The starting design was a nanobody modelled against 5'-methylthioadenosine phosphorylase from Anaerospora. Structures and binding effects throughout were computed, not measured. Residues are numbered sequentially along each chain, not by an antibody scheme.

Target sequence: MNLLKTDFAIIGDTDTLTSDFPMDTGEAGMEILADEMVFETPYGQSPVFRLFALDDRQVITCRLQGGALVSDQSEEIRQAFWVLREVGVKRIIAPGCVRGINPLLEAGDIIIPEDYINLPPRSHVFLEGNARLIMEQALCPELRDELVESGRETGEGRIFSRGIYAVNSASPGESPAELSLLKGHADITGHRLCPEVYLARQLGACYAGVYLVAGGSRAVDTSLLNAVVIAAVRNLAAVGNCDCKAIAKEMQRDIYTPGEM

Starting nanobody: EVKLVESGGGLVQPGGSLRLSCAASGSDFILYNMGWYRQTPGKQRDLVADINSKSLKAYGDSVKGRFTISRDNTKNTVYLQMNSLKPEDTAVYYCYGATESDESYWGQGTQVTVSS

Here is the predicted structure of the unmutated complex.
């Protein structure tokens, strides 16, 4: 059992994952392989990971602790994704909580967005060097399709297969004018997705977010969301037919090489 | 046949130190990862530390900052420096290793006891 080689990752936070995840989901075929792992990284010590078996596959999971108010949040995410690269992760599912902008959305809805808006200032976080990032198909169609299918197979709740995620800070929130602008272009808002998706692209890994619409100040029941995540990871292949890896190779070719052309 | 042989266990007082060693023999190749698990009676083995051939290091959260894993690839040997030992660290410590193709090997274990 090679604990440092894993194809699948689930990257969530304290709003969505409990300290007992994934065992608290009650899903069959799970065994903890390493309960609390920390890695040495060039950016400091990593956040805590858990490694578990899901049927015949290994899954690494991380419960991000910081929010937009924590001054080292981008370092926590960089540390986590550095680990994902070093253990060879190919497929990343990122559960989270969001606020609904689209008036058709209700608390408890699950939405799997197809794209995102991250308005200025953009934050780029790199694992190494500077590269031009190509963010076409940033959210993997294959992961999104599996999340939608897994969600609908439960027969519970409402599953939205499309939407635009507007990235924000947890504080300050949007002004009324900013919300009015976003209503024309976005369906949900939250403080996840970026820079995670930029780091996933740098890895050549597939990334998709799956989000629970929050109900104001009420505690949110995440049990359905987490069951959908486990079902999706159980059904995914480590290598798919999406373009994510090919787009990462094009990113490498954009670097100037003297003597070419 | 690959064989893992642990050494360095024993009895130590709280706050003390021990160094565990594990040598792999009978292999023509370097194991991709080597490391340590520990087990108390009636419980699952818990990860203590793991290191791969490129020096990626992982630790169980309960031992971070107190234990240090290292390896010598020329000797196919992994080491665990255990500092600031606590009674909770009392366990049988198993060396393990795996190939890149996920063939796993386990040692027979060495007892570490931390008590006054």
């Amino acid at each position: 059992m090679n604990l440092l080689k894993t194809d699948f990752a689930i990257i969530g936070d304290t709003d969505t994952l409990t300290s007992d995840f994934p065992m608290d989901t009650g899903e069959a075929g799970m065994e903890i392989l390493a309960d609390e792992m920390v890695f040495e990284t060039p950016y400091g010590q990593s956040p805590v990971f858990r490694l578990f078996a899901l049927d015949d596959r290994q899954v690494i999971t991380c419960r991000l602790q910081g929010g937009a108010l924590v001054s080292d949040q981008s370092e926590e995410i960089r540390q986590a994704f550095w680990v994902l690269r070093e253990v060879g992760v190919k497929r990343i599912i990122a559960p989270g909580c969001v606020r609904g902008i689209n008036p058709l959305l209700e608390a408890g809805d699950i939405i799997i967005p197809e794209d995102y808006i991250n308005l200025p200032p953009r934050s780029h976080v790199f694992l190494e060097g500077n590269a031009r990032l190509i963010m076409e198909q940033a959210l993997c169609p294959e992961l999104r399709d599996e999340l939608v299918e897994s969600g609908r197979e439960t027969g519970e709740g409402r599953i939205f297969s499309r939407g635009i995620y507007a990235v924000n800070s947890a504080s300050p929130g949007e002004s009324p004018a900013e919300l009015s602008l976003l209503k024309g272009h976005a369906d949900i808002t939250g403080h996840r997705l970026c820079p995670e998706v930029y780091l996933a692209r740098q890895l050549g890994a597939c990334y998709a977010g799956v989000y629970l619409v929050a109900g104001g100040s009420r505690a949110v029941d995440t049990s359905l969301l987490n069951a959908v995540v486990i079902a999706a990871v159980r059904n995914l292949a480590a290598v798919g037919n999406c373009d994510c890896k090919a787009i990462a190779k094009e990113m490498q070719r954009d670097i100037y090489t003297p003597g070419e052309m | 046949e690959v064989k893992l042989v642990e050494s360095g266990g024993g009895l130590v007082q709280p706050g003390g130190s021990l160094r565990l060693s594990c040598a792999a023999s009978g292999s023509d190749f370097i194991l991709y990862n080597m490391g340590w698990y520990r087990q108390t009676p009636g419980k699952q083995r818990d990860l203590v530390a793991d290191i791969n051939s490129k020096s990626l290091k992982a630790y169980g959260d309960s031992v971070k900052g107190r234990f240090t894993i290292s390896r010598d690839n020329t000797k196919n040997t992994v080491y665990l420096q255990m500092n600031s030992l606590k009674p909770e660290d009392t366990a049988v410590y198993y060396c393990y290793g795996a190939t890149e193709s996920d063939e796993s090997y386990w040692g027979q274990g060495t007892q570490v006891t931390v008590s006054s």

The binder's CDR1 and CDR3 lay around the target's N-terminal residues, Met1 to Lys5. Binder Lys57, Tyr59 and Asp61 made backbone hydrogen bonds with target Glu40, Val38 and Glu36 respectively, pairing along a strand edge. In CDR2, Leu56 sat against target Leu4, Phe39, Trp82 and Glu86. This design was the first running best.

## Asn33→Tyr

With Asn33→Tyr in CDR1, the nanobody was far less likely to bind, by the model. Asn33 had only grazed target Met1, Asn2 and Leu3, and the mutant could not be placed reliably. A phenol ring may be too bulky so close to the target's N-terminus.

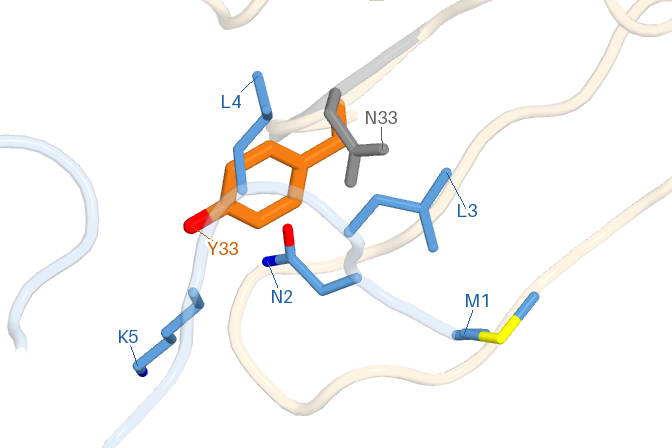
Asn33→Tyr laid onto the earlier pose near target Met1 to Lys5, with the old side chain gray, the new one orange and target residues blue. Dashes in these pictures mark polar contacts in a single prediction; the text follows the consensus of the predictions, so the two can differ.

## Asn33→Ser

Asn33→Ser was predicted to be beneficial and became the running best. Serine only brushed target Asn2, while binder Asp102 gained a backbone-to-backbone hydrogen bond with target Met1. Together with the tyrosine result, this suggested that a small side chain lets the N-terminus settle against the binder.

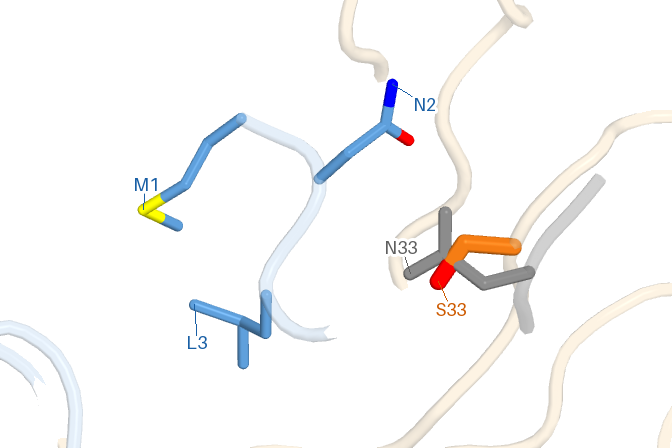
Asn33→Ser beside target Met1, Asn2 and Leu3.

## Asp50→Trp/Asp102→Leu

The predicted effect of Asp50→Trp/Asp102→Leu was strongly negative. Asp50 in CDR2 had rested on target Leu4, and Asp102 in CDR3 had bonded to Met1 through its backbone. No dependable pose emerged. Crowding by tryptophan or loss of a polar group near the N-terminus could have been responsible, but the two were not separated.

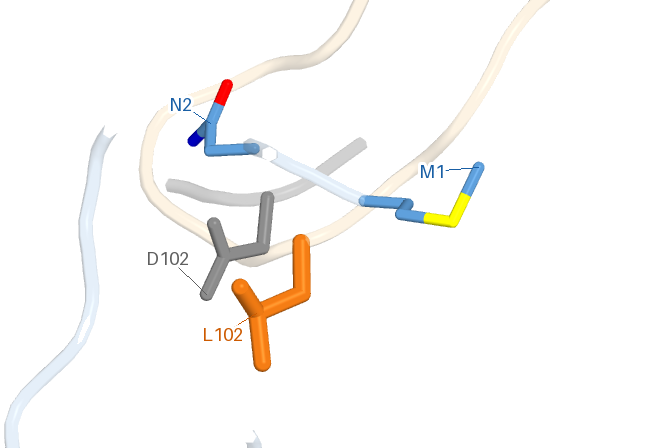
Asp102→Leu laid onto the earlier pose near target Met1 and Asn2.

## Lys57→Tyr

The Lys57→Tyr mutant, altered in CDR2, was expected to be a much weaker binder. Lys57 had paired its backbone with target Glu40, and with tyrosine the model found no convincing arrangement. Tyrosine has the same backbone groups, so the side chain presumably mattered, perhaps because a flexible, positive lysine suits this acidic strand edge.

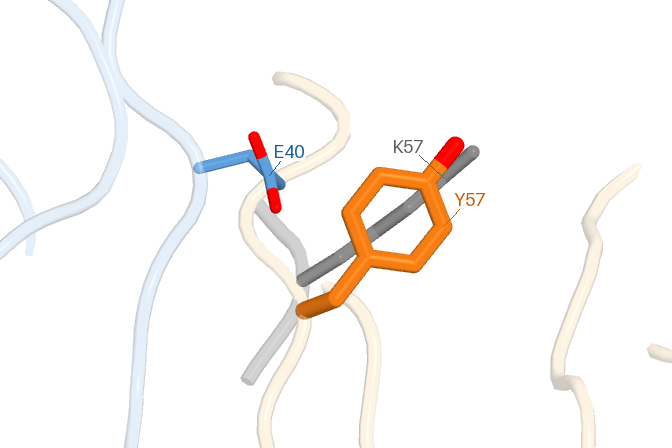
Lys57→Tyr beside target Glu40.

## Ala98→Ser

Ala98→Ser in CDR3 was predicted to be neutral and was not kept. Alanine had packed against target Asn2, whereas serine only skimmed Met1 and Asn2. Binder Leu47 picked up target Leu3, and Asp102 lost its backbone pairing with Met1. The added hydroxyl brought no evident advantage.

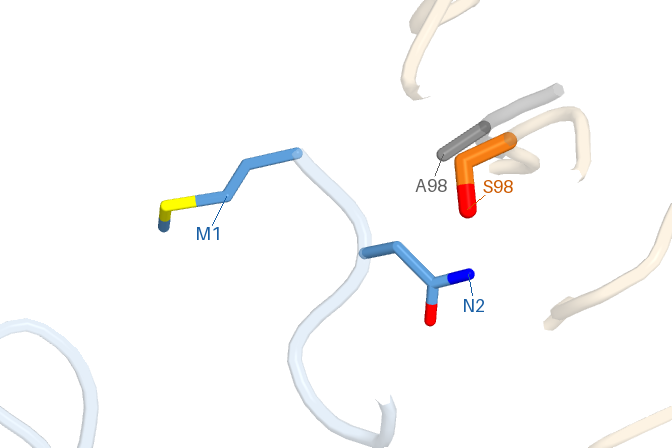
Ala98→Ser beside target Met1 and Asn2.

## Leu56→Phe/Ser104→Thr

The modelled interaction got weaker with Leu56→Phe/Ser104→Thr. Phe56 kept target Leu4, Phe39 and Glu86 but touched Val83 in place of Trp82. In CDR3, Thr104 leaned on target Met1, which serine had hardly reached. The ring may have fitted the largely hydrophobic pocket less well, though either mutation could have caused the decline.

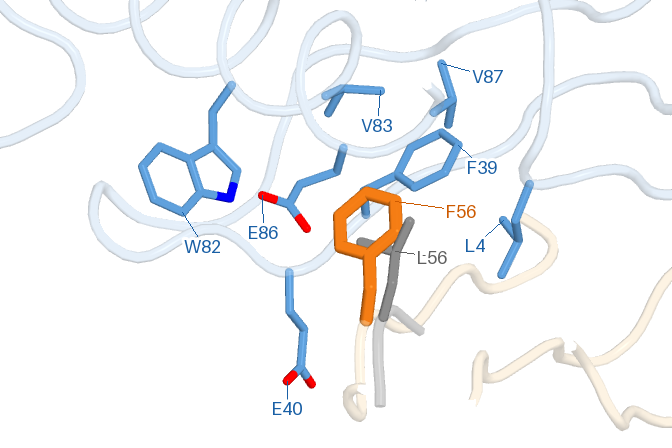
Leu56→Phe among target Leu4, Phe39, Glu40, Trp82, Val83, Glu86 and Val87.

## Glu100→Gln/Ser104→Val

Glu100→Gln/Ser104→Val, both in CDR3, was predicted to be deleterious. Gln100 retained the backbone hydrogen bond to target Lys5, and Val104 pressed against Met1, but binder Asp102 lost its backbone pairing with Met1. Removing a negative charge near Lys5 was one plausible cost, and removing the hydroxyl at 104 another.

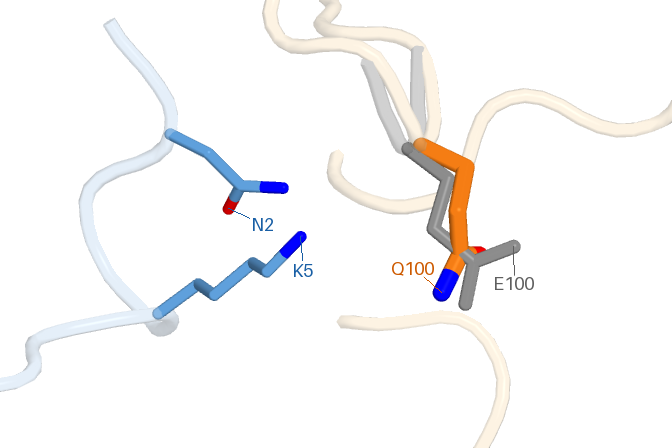
Glu100→Gln beside target Asn2 and Lys5.

## Tyr32→Trp

Tyr32→Trp in CDR1 left the modelled interaction about the same and was not adopted. Tyrosine had lain against target Asn2, while tryptophan made no lasting contact with the target. Aromatic packing here therefore seemed to contribute little.

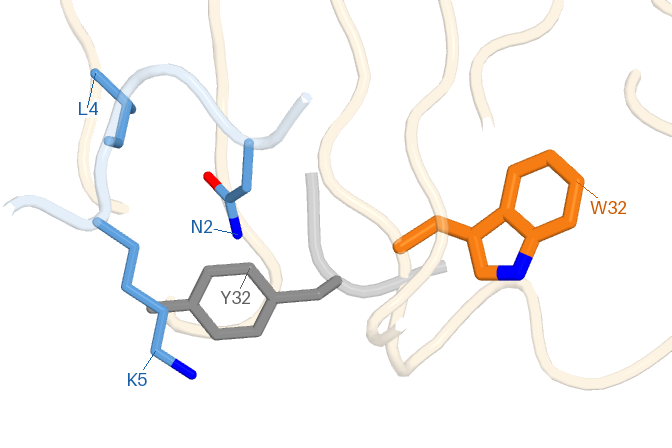
Tyr32→Trp near target Asn2, Leu4 and Lys5.

## Tyr32→Gln/Lys57→Phe

By the model, the Tyr32→Gln/Lys57→Phe mutant was much less likely to bind. The original residues had contacted target Asn2 and Glu40 respectively, and the mutant had no trustworthy pose. The earlier single mutants made an aromatic ring at 57 the likelier cause, although Gln32 was not tested alone.

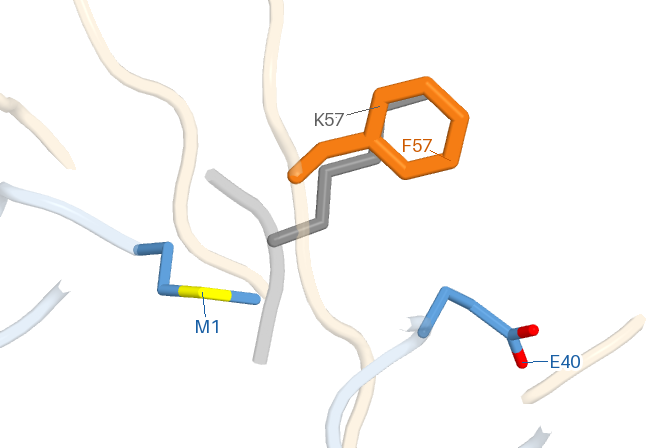
Lys57→Phe with target Met1 and Glu40.

## Leu56→Ile

Leu56→Ile had a large negative predicted effect. Of leucine's target partners, Leu4, Phe39, Trp82 and Glu86, isoleucine kept only Glu86. The two side chains are isomers, so shape was the probable issue: branching next to the backbone may have kept isoleucine from entering the pocket.

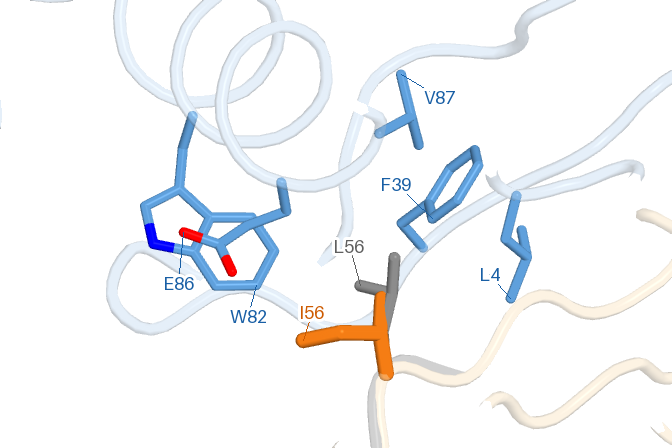
Leu56→Ile among target Leu4, Phe39, Trp82, Glu86 and Val87.

## Lys57→Tyr/Ser104→Leu

For Lys57→Tyr/Ser104→Leu, the modelled interaction got far weaker. Lys57 had bonded to target Glu40 and Ser104 had grazed Met1, but the mutant's placement was too uncertain to read contacts from. Tyr57 alone had behaved similarly, so this showed only that Leu104 did not rescue it.

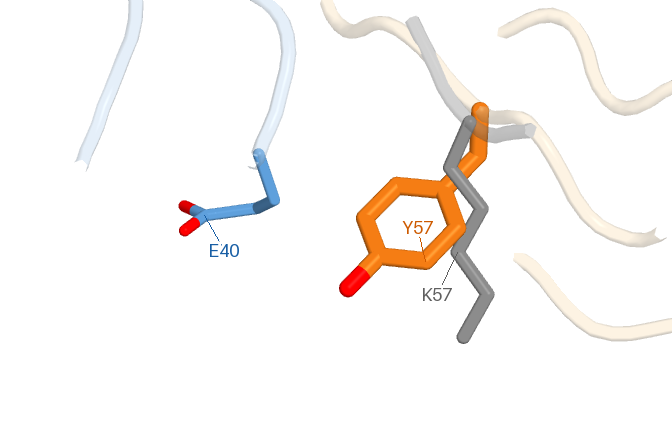
Lys57→Tyr, from the double mutant, beside target Glu40.

## Leu56→Val

Leu56→Val was expected to give a weaker binder. Valine still reached target Phe39, Trp82 and Glu86 but lost Leu4. Elsewhere, binder Tyr32 gained a hydrogen bond to the target's Leu4 backbone and Asp50 touched Leu3, without making up the difference. Valine also branches next to the backbone, but its smaller size may have been easier to accommodate than isoleucine's.

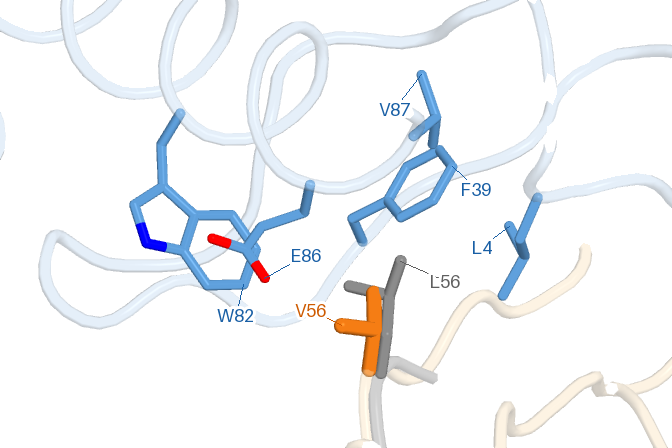
Leu56→Val among target Leu4, Phe39, Trp82, Glu86 and Val87.

## Asn52→Thr

The predicted effect of Asn52→Thr in CDR2 was negligible, and the running best stood. Threonine added target Leu3 to asparagine's contact with Leu4. Other contacts shifted: binder Tyr32 gained Leu4, Asp50 gained Met1 and Ala58 gained Met37, while Tyr37 lost Leu3, and Asp50 and Leu56 lost Leu4. Gains and losses apparently balanced.

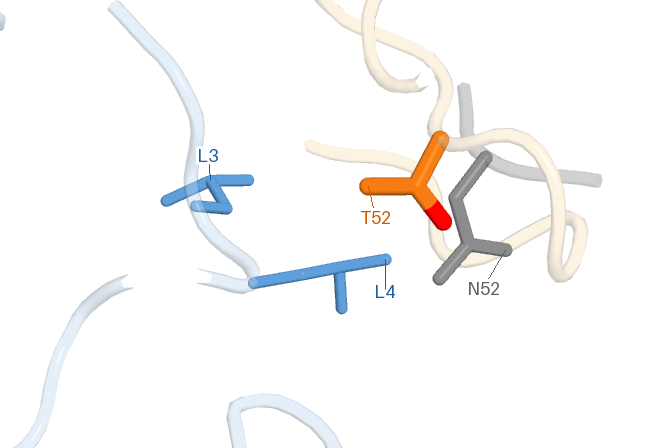
Asn52→Thr beside target Leu3 and Leu4.

## Asp50→Ser

Asp50→Ser made the nanobody more likely to bind, by the model, and joined Ser33 in the running best. Serine kept the contact with target Leu4, and binder Ser33 gained a hydrogen bond to target Asn2. A small, uncharged residue probably suits a leucine neighbour better than a carboxylate, which is costly to shield from water.

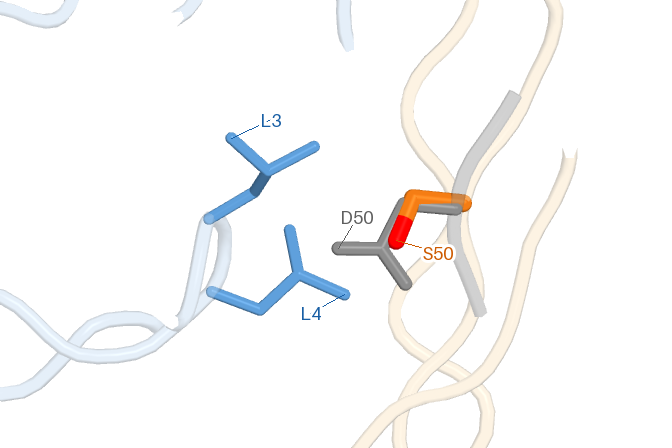
Asp50→Ser beside target Leu3 and Leu4.

## Tyr32→Asp/Lys54→Glu

The modelled interaction got stronger with Tyr32→Asp/Lys54→Glu, and both mutations were carried forward. Tyr32 had packed against target Asn2 and Lys5, whereas Asp32 hydrogen-bonded to Asn2. Position 54 in CDR2 made no persistent contact before or after, and binder Asp102 stopped packing on target Met1. The new bond or added negative charge near the N-terminus may have helped, but neither mutation was isolated.

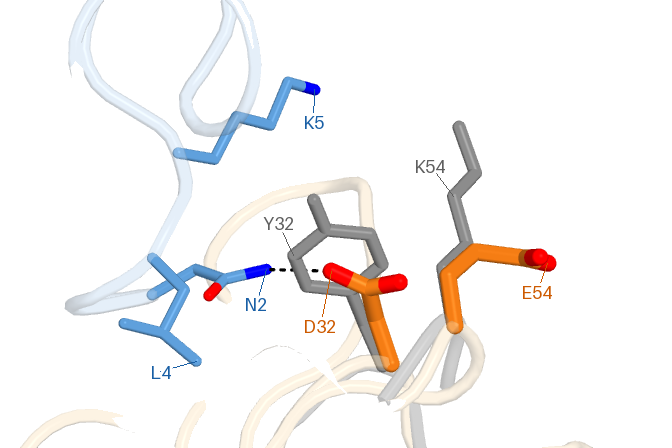
Tyr32→Asp/Lys54→Glu with target Asn2, Leu4 and Lys5.

## The final design

The overall best carried Tyr32→Asp/Asn33→Ser/Asp50→Ser/Lys54→Glu. It had a confidently modelled interface and was expected to be a much stronger binder than the starting design.

Final nanobody: EVKLVESGGGLVQPGGSLRLSCAASGSDFILDSMGWYRQTPGKQRDLVASINSESLKAYGDSVKGRFTISRDNTKNTVYLQMNSLKPEDTAVYYCYGATESDESYWGQGTQVTVSS

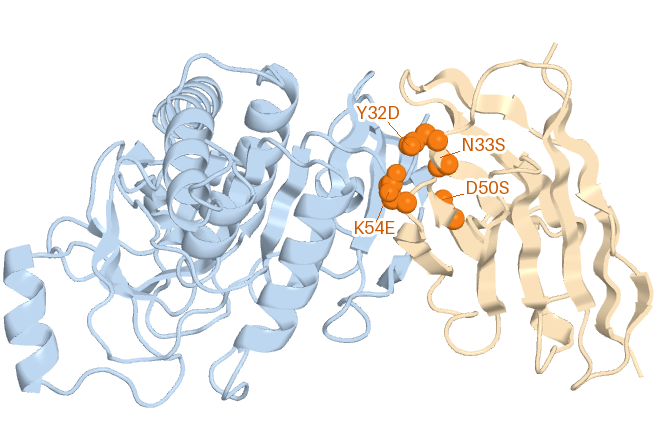
The final complex, with the target pale blue, the binder pale orange and side chains that differ from the start as orange spheres.

## What this target wants

At the target's N-terminus, the predictions favored small, polar binder residues. Serines at 33 and 50 both lay against target Leu4. Asp32, Ser33, Thr99 and Asp102 hydrogen-bonded to target Asn2, Ser104 to Met1 and Glu100 to Lys5, while Tyr37 and Tyr96 covered Leu3.

Along the target's Glu36 to Glu40 stretch, the favored design kept backbone pairing through binder Lys57, Tyr59 and Asp61, with Leu47 and Ala58 against target Met37. The pocket formed by target Phe39, Trp82 and Glu86 was best served by leucine at binder position 56.

The predictions argued against tyrosine at 33, aromatic rings at 57, and isoleucine or valine at 56. Trp50, Phe56, Gln100, Leu102 and larger residues at 104 appeared only in disfavored double mutants, so the case against each was less certain.